# Varying a minibinder against flavodoxin

The target is flavodoxin from Clostridia.

Target sequence: MKKVSIIYWSNGGNVEIMANAIAEGASIGDVEVETKNVADSSLEDVLNSDAVAFGSPAMINDEIEEIDMKPFIESLKGIDINNKPLVLFGSCGWRETTFIDKWQEQMKEFGFNVIGKIVVRDSVEKKDIQRSKELGKLLAQV

Starting binder sequence: NEEVERVRRQYEKFKSDFLQNIAKRAEAYKRSGDPKGDEVIEKMYRQLEIAEREYREKLEELAQ

Predicted structure:
Amino acid sequence: MKKVSIIYWSNGGNVEIMANAIAEGASIGDVEVETKNVADSSLEDVLNSDAVAFGSPAMINDEIEEIDMKPFIESLKGIDINNKPLVLFGSCGWRETTFIDKWQEQMKEFGFNVIGKIVVRDSVEKKDIQRSKELGKLLAQV
Amino acid sequence: NEEVERVRRQYEKFKSDFLQNIAKRAEAYKRSGDPKGDEVIEKMYRQLEIAEREYREKLEELAQ
């Protein structure tokens, strides 16, 4: 059975809303979908999944969340990722959207196959929900 | 101006949510007795100070 894991950190709920939409879109056929706050996640959640999604808002210095998400991501360095499909998602508010491009490059260097990304600047709107569901479907279909 | 007000609303919401996260995390550390809890909470407050500085810098940029 294919497994998709969605691992995120959310401050005010925008990233959480997107994570839930991605999970809904990935819930097709015989796909096992698991959505977890990064604080409750482990390296095995990534290794035992066929595809993953990572989510964080832009935080200090236009980077991903520093206390929980960044250490989790850094723990993946040097692990045999073997081109695992990945979707990135996040929010930026008043900050720049470019943090997700930097994150994508980092994930490529770690060996992920980044197959999609989405950033919302303000509030999560219907178009963002639909796009997030489509990204979830992509994860399920790999 | 409209962009300044949007940025202000976004920062105020971020700060309110972040303070709630600090309070929630501090309460969890209090219950568990985790000896590193005070250090993490102090780091979160320092991060909020940095975010406020970055917010003010963004407002100055928009005023140009």

Every structure and binding effect described here is computed rather than measured.

## Variant 1: Y55R

Y55, on the binder's second helix, rests against target W94. Is Y55R expected to increase affinity?

Result: No; little change is expected. R55 still lies against W94, and binder R6 and R9 gain contacts with target G93 and D122, respectively. Arginine's long, flat-ended side chain can probably cover an indole much as tyrosine does. The starting sequence remains the working design.

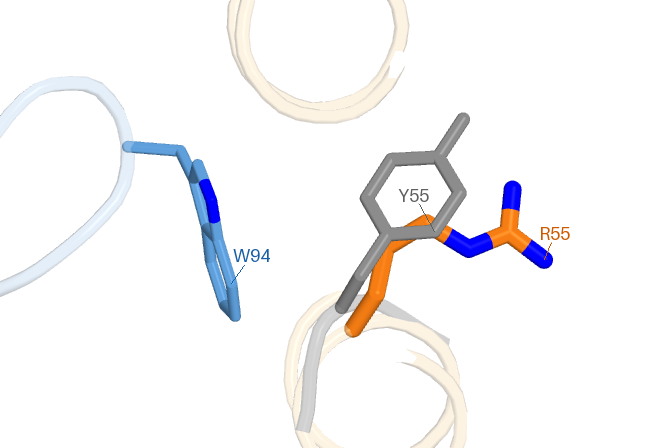
Y55R beside target W94, with the old side chain gray, the new one orange and target residues blue. Here and below, any dashes link polar atoms that lie close in one sampled model; only those that persist from model to model count as bonds in the text.

## Variant 2: K58R

Binder K58, on the second helix, touches target W94 and forms a salt bridge with E96. Is the K58R version predicted to be a better binder?

Result: No, the two are predicted to be on par. R58 adds a hydrogen bond to the W94 backbone, but loses the salt bridge and approaches the target's positive R121. These changes may cancel, and K58 stays.

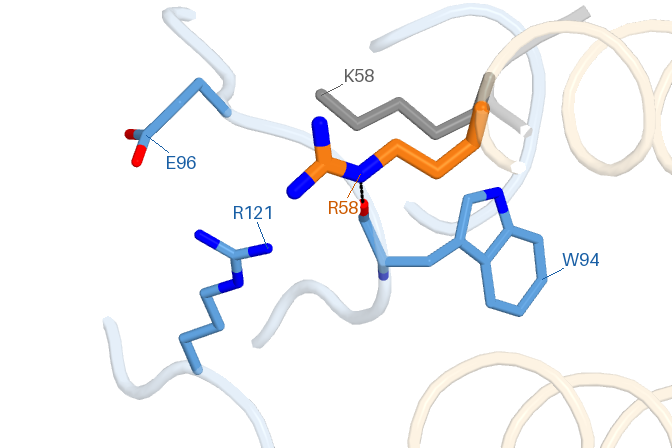
K58R with target W94, E96 and R121.

## Variant 3: Y11I and D17H

On the binder's first helix, Y11 contacts target W94, while D17 meets target N11 and G12. With Y11I and D17H together, which way would predicted binding move?

Result: Sharply downward, most likely. No reliable bound arrangement emerges, so the new contacts cannot be read. Either substitution could be responsible, and neither is kept.

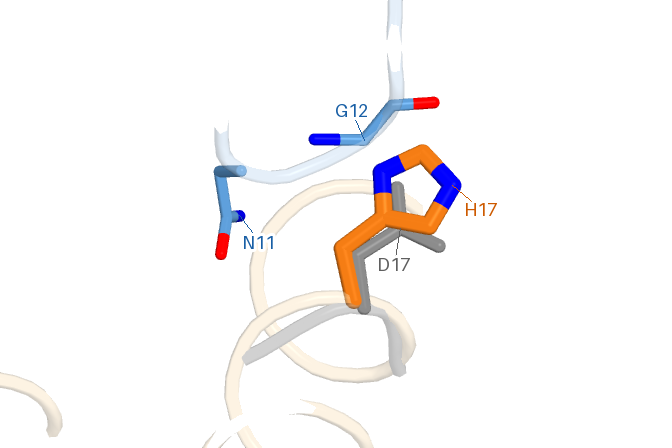
D17H overlaid on the working design's pose, near target N11 and G12.

## Variant 4: Y11V

Here the only change is to binder Y11, the ring against target W94. Does Y11V enhance predicted binding?

Result: No, it greatly reduces predicted binding, and the binder cannot be placed with confidence. Valine is small and branched near the backbone, so it may both leave a gap and suit the helix poorly. Y11 stays.

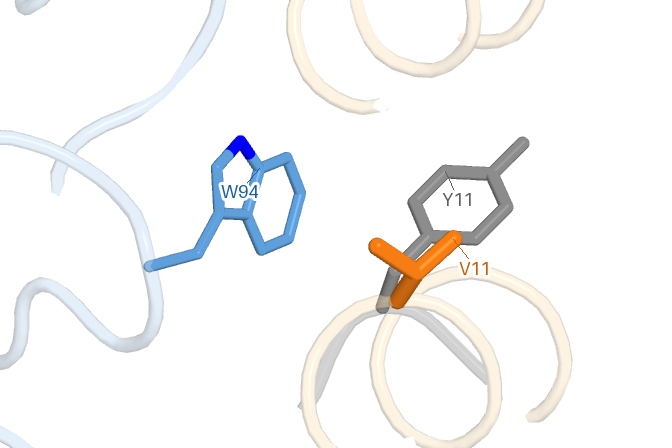
Y11V overlaid on the working design's pose, near target W94.

## Variant 5: F18Y

Binder F18, on the first helix, lies against target N11 and M59. Is F18Y expected to raise affinity?

Result: Yes, a large increase is expected. Y18 keeps both contacts, reaches target W9 and makes a backbone hydrogen bond with N11. The slightly longer side chain probably fits this partly polar surface more fully, even though binder Q10 loses its hydrogen bonds and F14 leaves target W94. This variant becomes the working design.

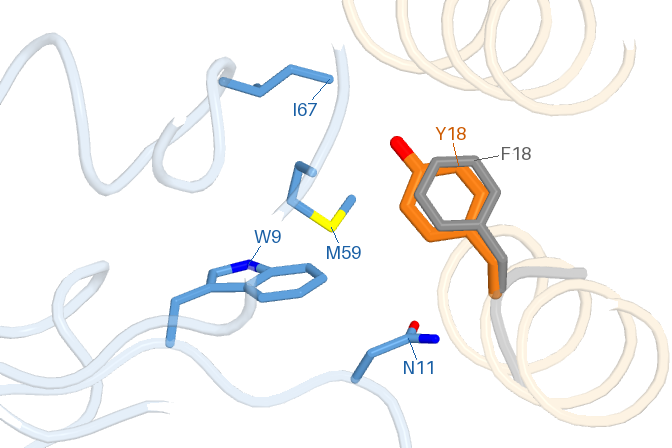
F18Y among target W9, N11, M59 and I67.

## Variant 6: D17N and E54L

Binder D17 touches target N11 and G12. On the second helix, E54 contacts target I60 and W94, hydrogen-bonds to the N61 backbone and pairs with R95. Does the model make the D17N, E54L version a better binder?

Result: No, it is predicted to be far poorer. N17 keeps the same neighbors, while L54 touches I60 and N61 without either polar bond. That loss is a plausible cause, though the pair does not isolate it. Both are dropped.

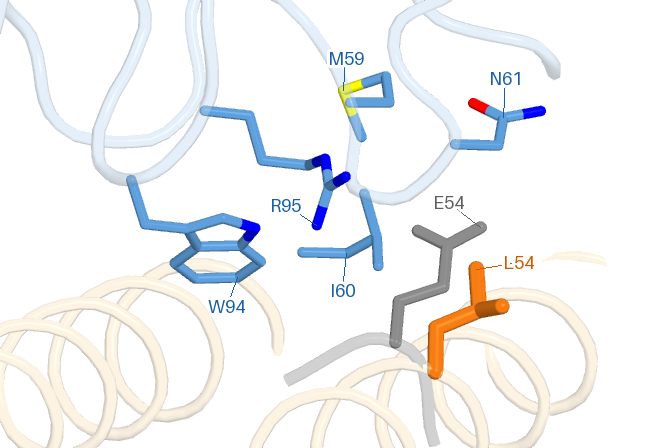
E54L with target I60, N61, W94 and R95.

## Variant 7: Y11W

Binder Y11 still rests on target W94. If the working design acquires Y11W, where does predicted binding go?

Result: Probably nowhere; it stays about flat. W11 has no consistent target contact, although binder Q10 regains its hydrogen bonds. Since tryptophan is tolerated and valine is not, bulk here may matter more for supporting the binder's shape than for touching W94. Y11 is retained.

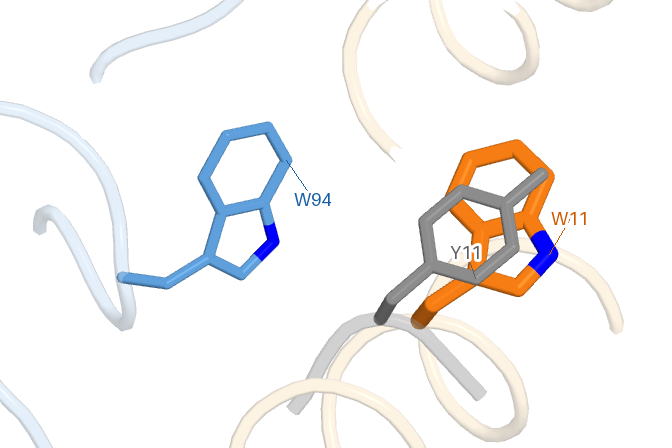
Y11W near target W94.

## Variant 8: K13S and Y18L

On the binder's first helix, K13 only grazes target G12, while Y18 contacts W9, N11 and M59. Do K13S and Y18L enhance modelled binding?

Result: No, modelled binding falls steeply, and no dependable complex emerges. Losing the well-connected ring at position 18 is the likelier explanation, but K13S cannot be excluded. Neither is carried forward.

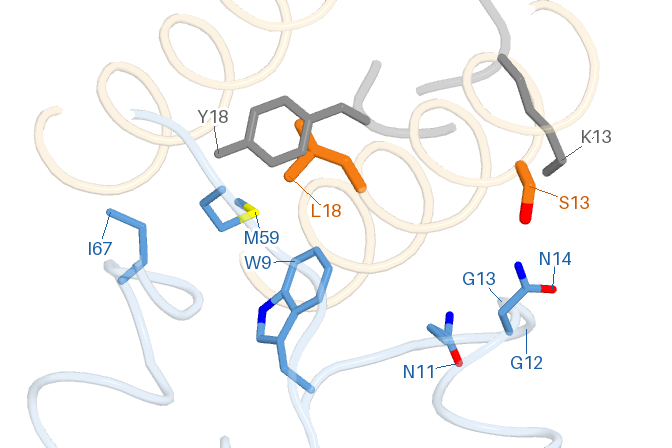
Y18L and K13S with target W9, N11, G12 and M59.

## Variant 9: R25I

Binder R25, on the first helix, forms a salt bridge with target D68. Is an increase in affinity expected from R25I?

Result: No; a large decrease is expected, and the binder's position becomes uncertain. Isoleucine has neither arginine's charge nor its reach, which suggests that the salt bridge helps anchor this end of the interface. R25 stays.

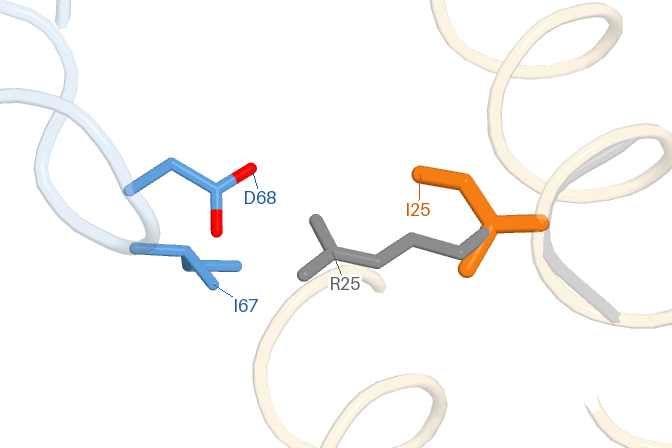
R25I overlaid on the working design's pose, near target I67 and D68.

## Variant 10: V40I

Binder V40, on the second helix, now just brushes target I67. Is the V40I version predicted to bind better than the working design?

Result: No, they are predicted to be about equal. I40 also scarcely reaches I67, so one extra carbon apparently buries little additional surface. V40 is kept.

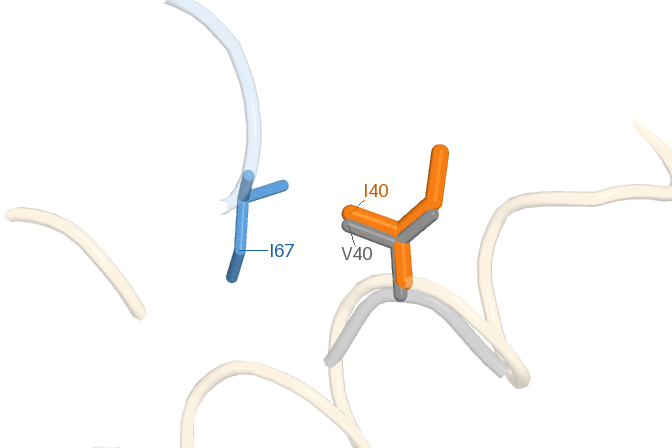
V40I near target I67.

## Variant 11: K43R

Binder K43, on the second helix, leans on target I67. In which direction would K43R move predicted binding?

Result: Probably neither way. R43 makes the same contact, and the two long, positive side chains seem interchangeable here. The working design keeps K43.

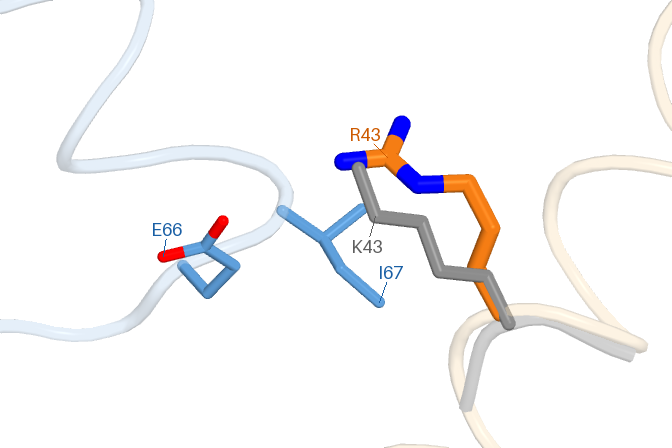
K43R with target E66 and I67.

## Variant 12: N21W

Binder N21, on the first helix, hydrogen-bonds to both the backbone and side chain of target N11. Does N21W strengthen computed binding?

Result: No, it greatly weakens computed binding. W21 lies against target W9 and I67 but makes neither hydrogen bond. Binder F14, D17 and Y18 also lose contacts with this loop region, so the bulky ring probably disrupts a close polar fit. N21 stays.

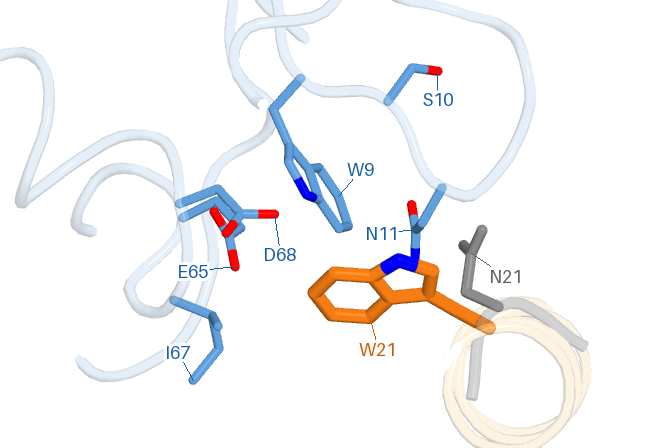
N21W with target W9, N11 and I67.

## Variant 13: F14W

Binder F14, on the first helix, touches target N11 and M59 and has a backbone hydrogen bond with N11. Is F14W expected to increase affinity?

Result: Yes, an increase is expected. W14 keeps the hydrogen bond and the M59 contact, though it no longer packs against N11, and binder Q10 now touches target D122. The larger ring may fill the space better, but the contacts alone do not explain the gain. F14W joins the working design.

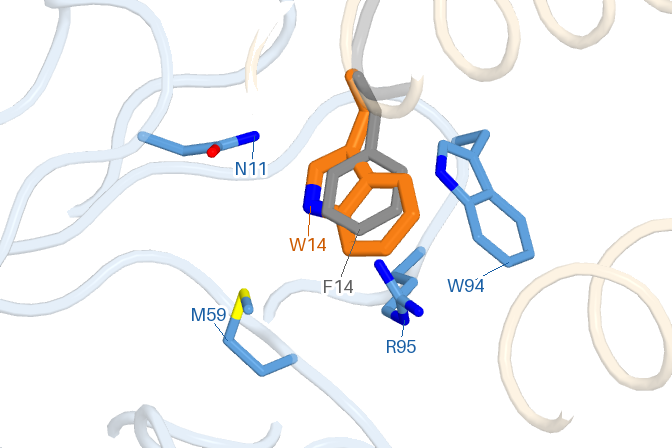
F14W among target N11, M59, W94 and R95.

## Variant 14: Q10K

Binder Q10, on the first helix, sits against target G93, W94 and D122. Is the Q10K version a better binder in the prediction?

Result: No, it is predicted to be much poorer. K10 keeps all those contacts and adds a salt bridge with D122, so the contacts do not account for the decline. One possibility is that partly burying a charge costs more than the pairing returns. Q10 stays.

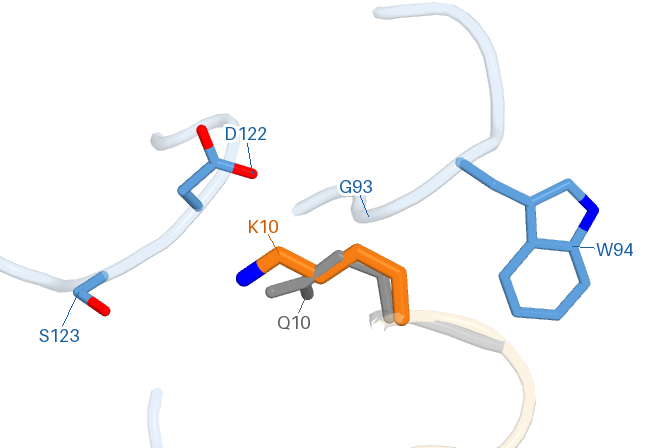
Q10K with target G93, W94 and D122.

## Variant 15: E54D

Binder E54 bonds to the target's N61 backbone and R95 while touching I60 and W94. With E54D, which way would predicted binding shift?

Result: Far downward, most likely. D54 only skims N61, W94 and R95. Aspartate has the same charge but is one carbon shorter, so reach appears essential to these bonds. E54 is retained.

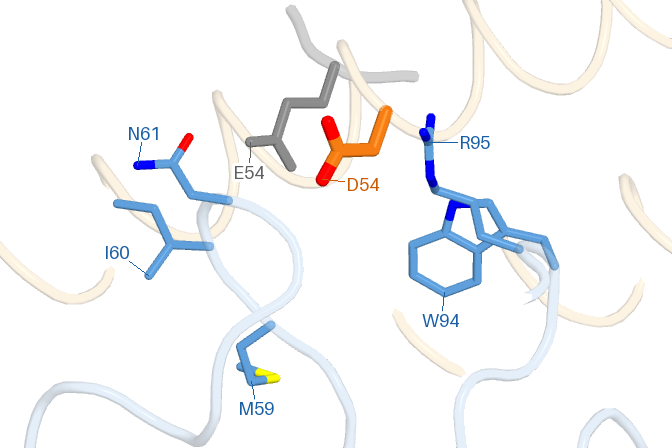
E54D with target I60, N61, W94 and R95.

## Variant 16: Q10A

Binder Q10 contacts target G93, W94 and D122. Does trimming it with Q10A enhance predicted binding?

Result: No, predicted binding is essentially unaltered. A10 still touches G93 and W94 but loses D122. Glutamine's amide thus seems dispensable, and lysine's penalty probably comes from what lysine introduces. The working design keeps Q10.

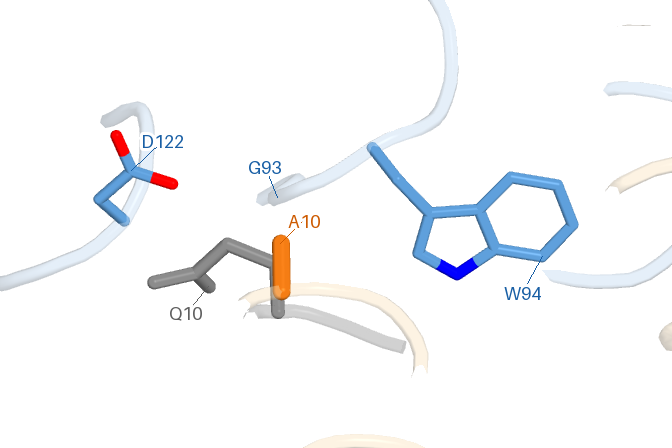
Q10A with target G93, W94 and D122.

## Variant 17: Q10L and E54V

Binder Q10 meets target G93, W94 and D122, and binder E54 links target N61 and R95. Are Q10L and E54V together expected to raise affinity?

Result: No; a large decrease is expected. L10 keeps glutamine's contacts, while V54 touches W94 and R95 without polar bonds. Binder K58 also loses its salt bridge with target E96. The other position 54 results cast suspicion on E54V, but Q10L may contribute. Both are dropped.

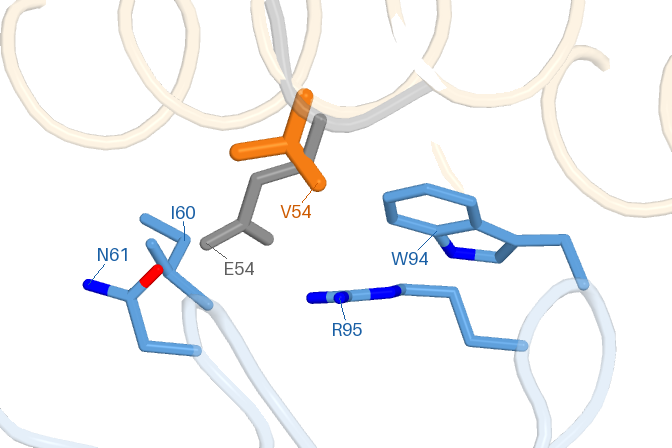
E54V with target I60, N61, W94 and R95.

## Variant 18: E54H

Binder E54 offers its carboxylate to the target's N61 backbone and R95. Is the E54H version predicted to be a better binder?

Result: No, it is predicted to be far poorer, with no trustworthy placement on the target. Histidine can hydrogen-bond but lacks the negative charge, supporting the inference that this site needs both charge and reach. E54 stays.

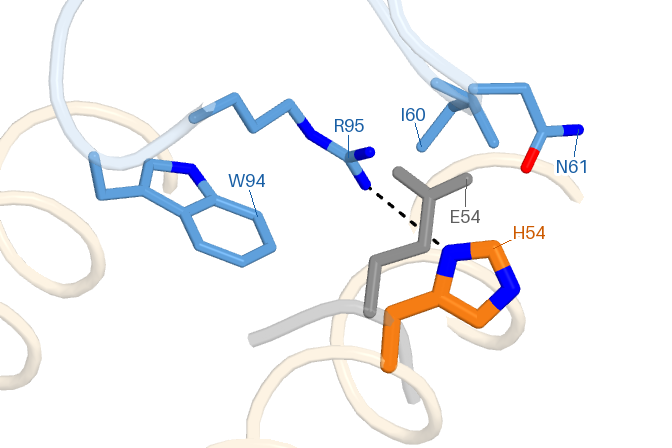
E54H with target I60, N61, W94 and R95.

## Variant 19: A51S and E61R

On the binder's second helix, A51 lightly brushes target I60, W94 and R95, while E61 has no lasting target contact. Where would A51S and E61R take predicted binding?

Result: Upward, most likely. S51 hydrogen-bonds to target R95, and R61 makes no consistent contact. Binder W14 now reaches target W94, and binder R6 touches R121 and D122. The new hydroxyl could explain the gain, but so could the charge reversal, given the target's overall acidity. Both substitutions are kept.

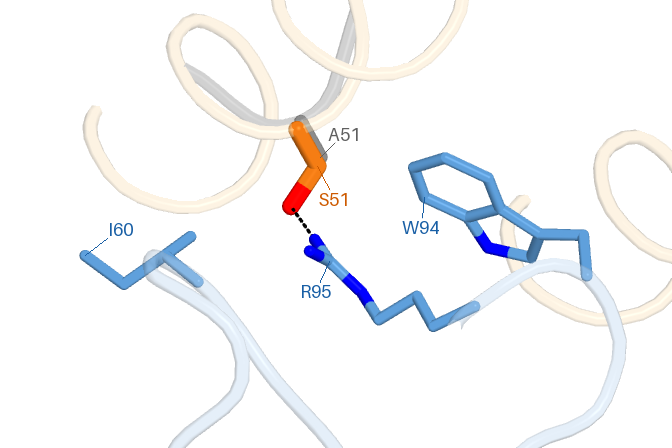
A51S with target I60, W94 and R95.

## The final design and the target's preferences

The best design carries F14W, F18Y, A51S and E61R. It is predicted to bind far better than the starting sequence, with a confidently modelled interface.

Final sequence: NEEVERVRRQYEKWKSDYLQNIAKRAEAYKRSGDPKGDEVIEKMYRQLEISEREYREKLERLAQ

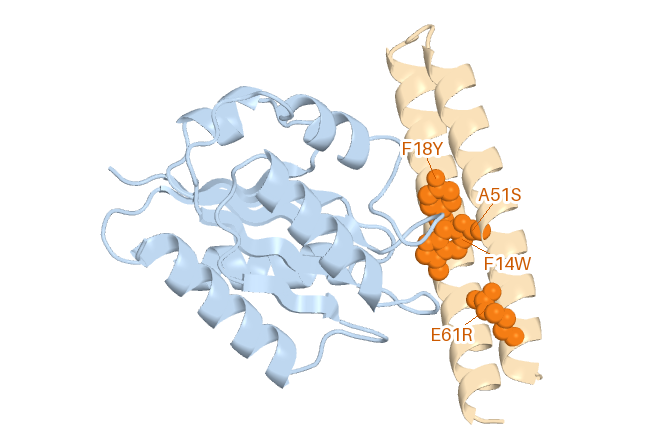
The final complex, with the target pale blue, the binder pale orange and side chains that differ from the start as orange spheres.

On the binder's first helix, the predictions favor large aromatic side chains: W14 against target M59 and W94, Y18 against W9, N11 and M59, and tyrosine or tryptophan at position 11. They also favor precise polar partners, with binder N21 bonded to target N11 and binder R25 paired with target D68.

On the second helix, they favor glutamate at position 54, long enough to reach the target's N61 backbone and R95. Binder S51 adds another bond to R95, though its benefit is not separated from that of R61. Binder positions 40, 43, 55 and 58 tolerate the substitutions tried, and position 10 accepts alanine.

The predictions argue against valine at binder position 11, lysine at 10, a bulky ring at 21, an uncharged hydrophobe at 25, and a shorter or uncharged side chain at 54. They favor fuller aromatic packing that leaves the polar anchors intact.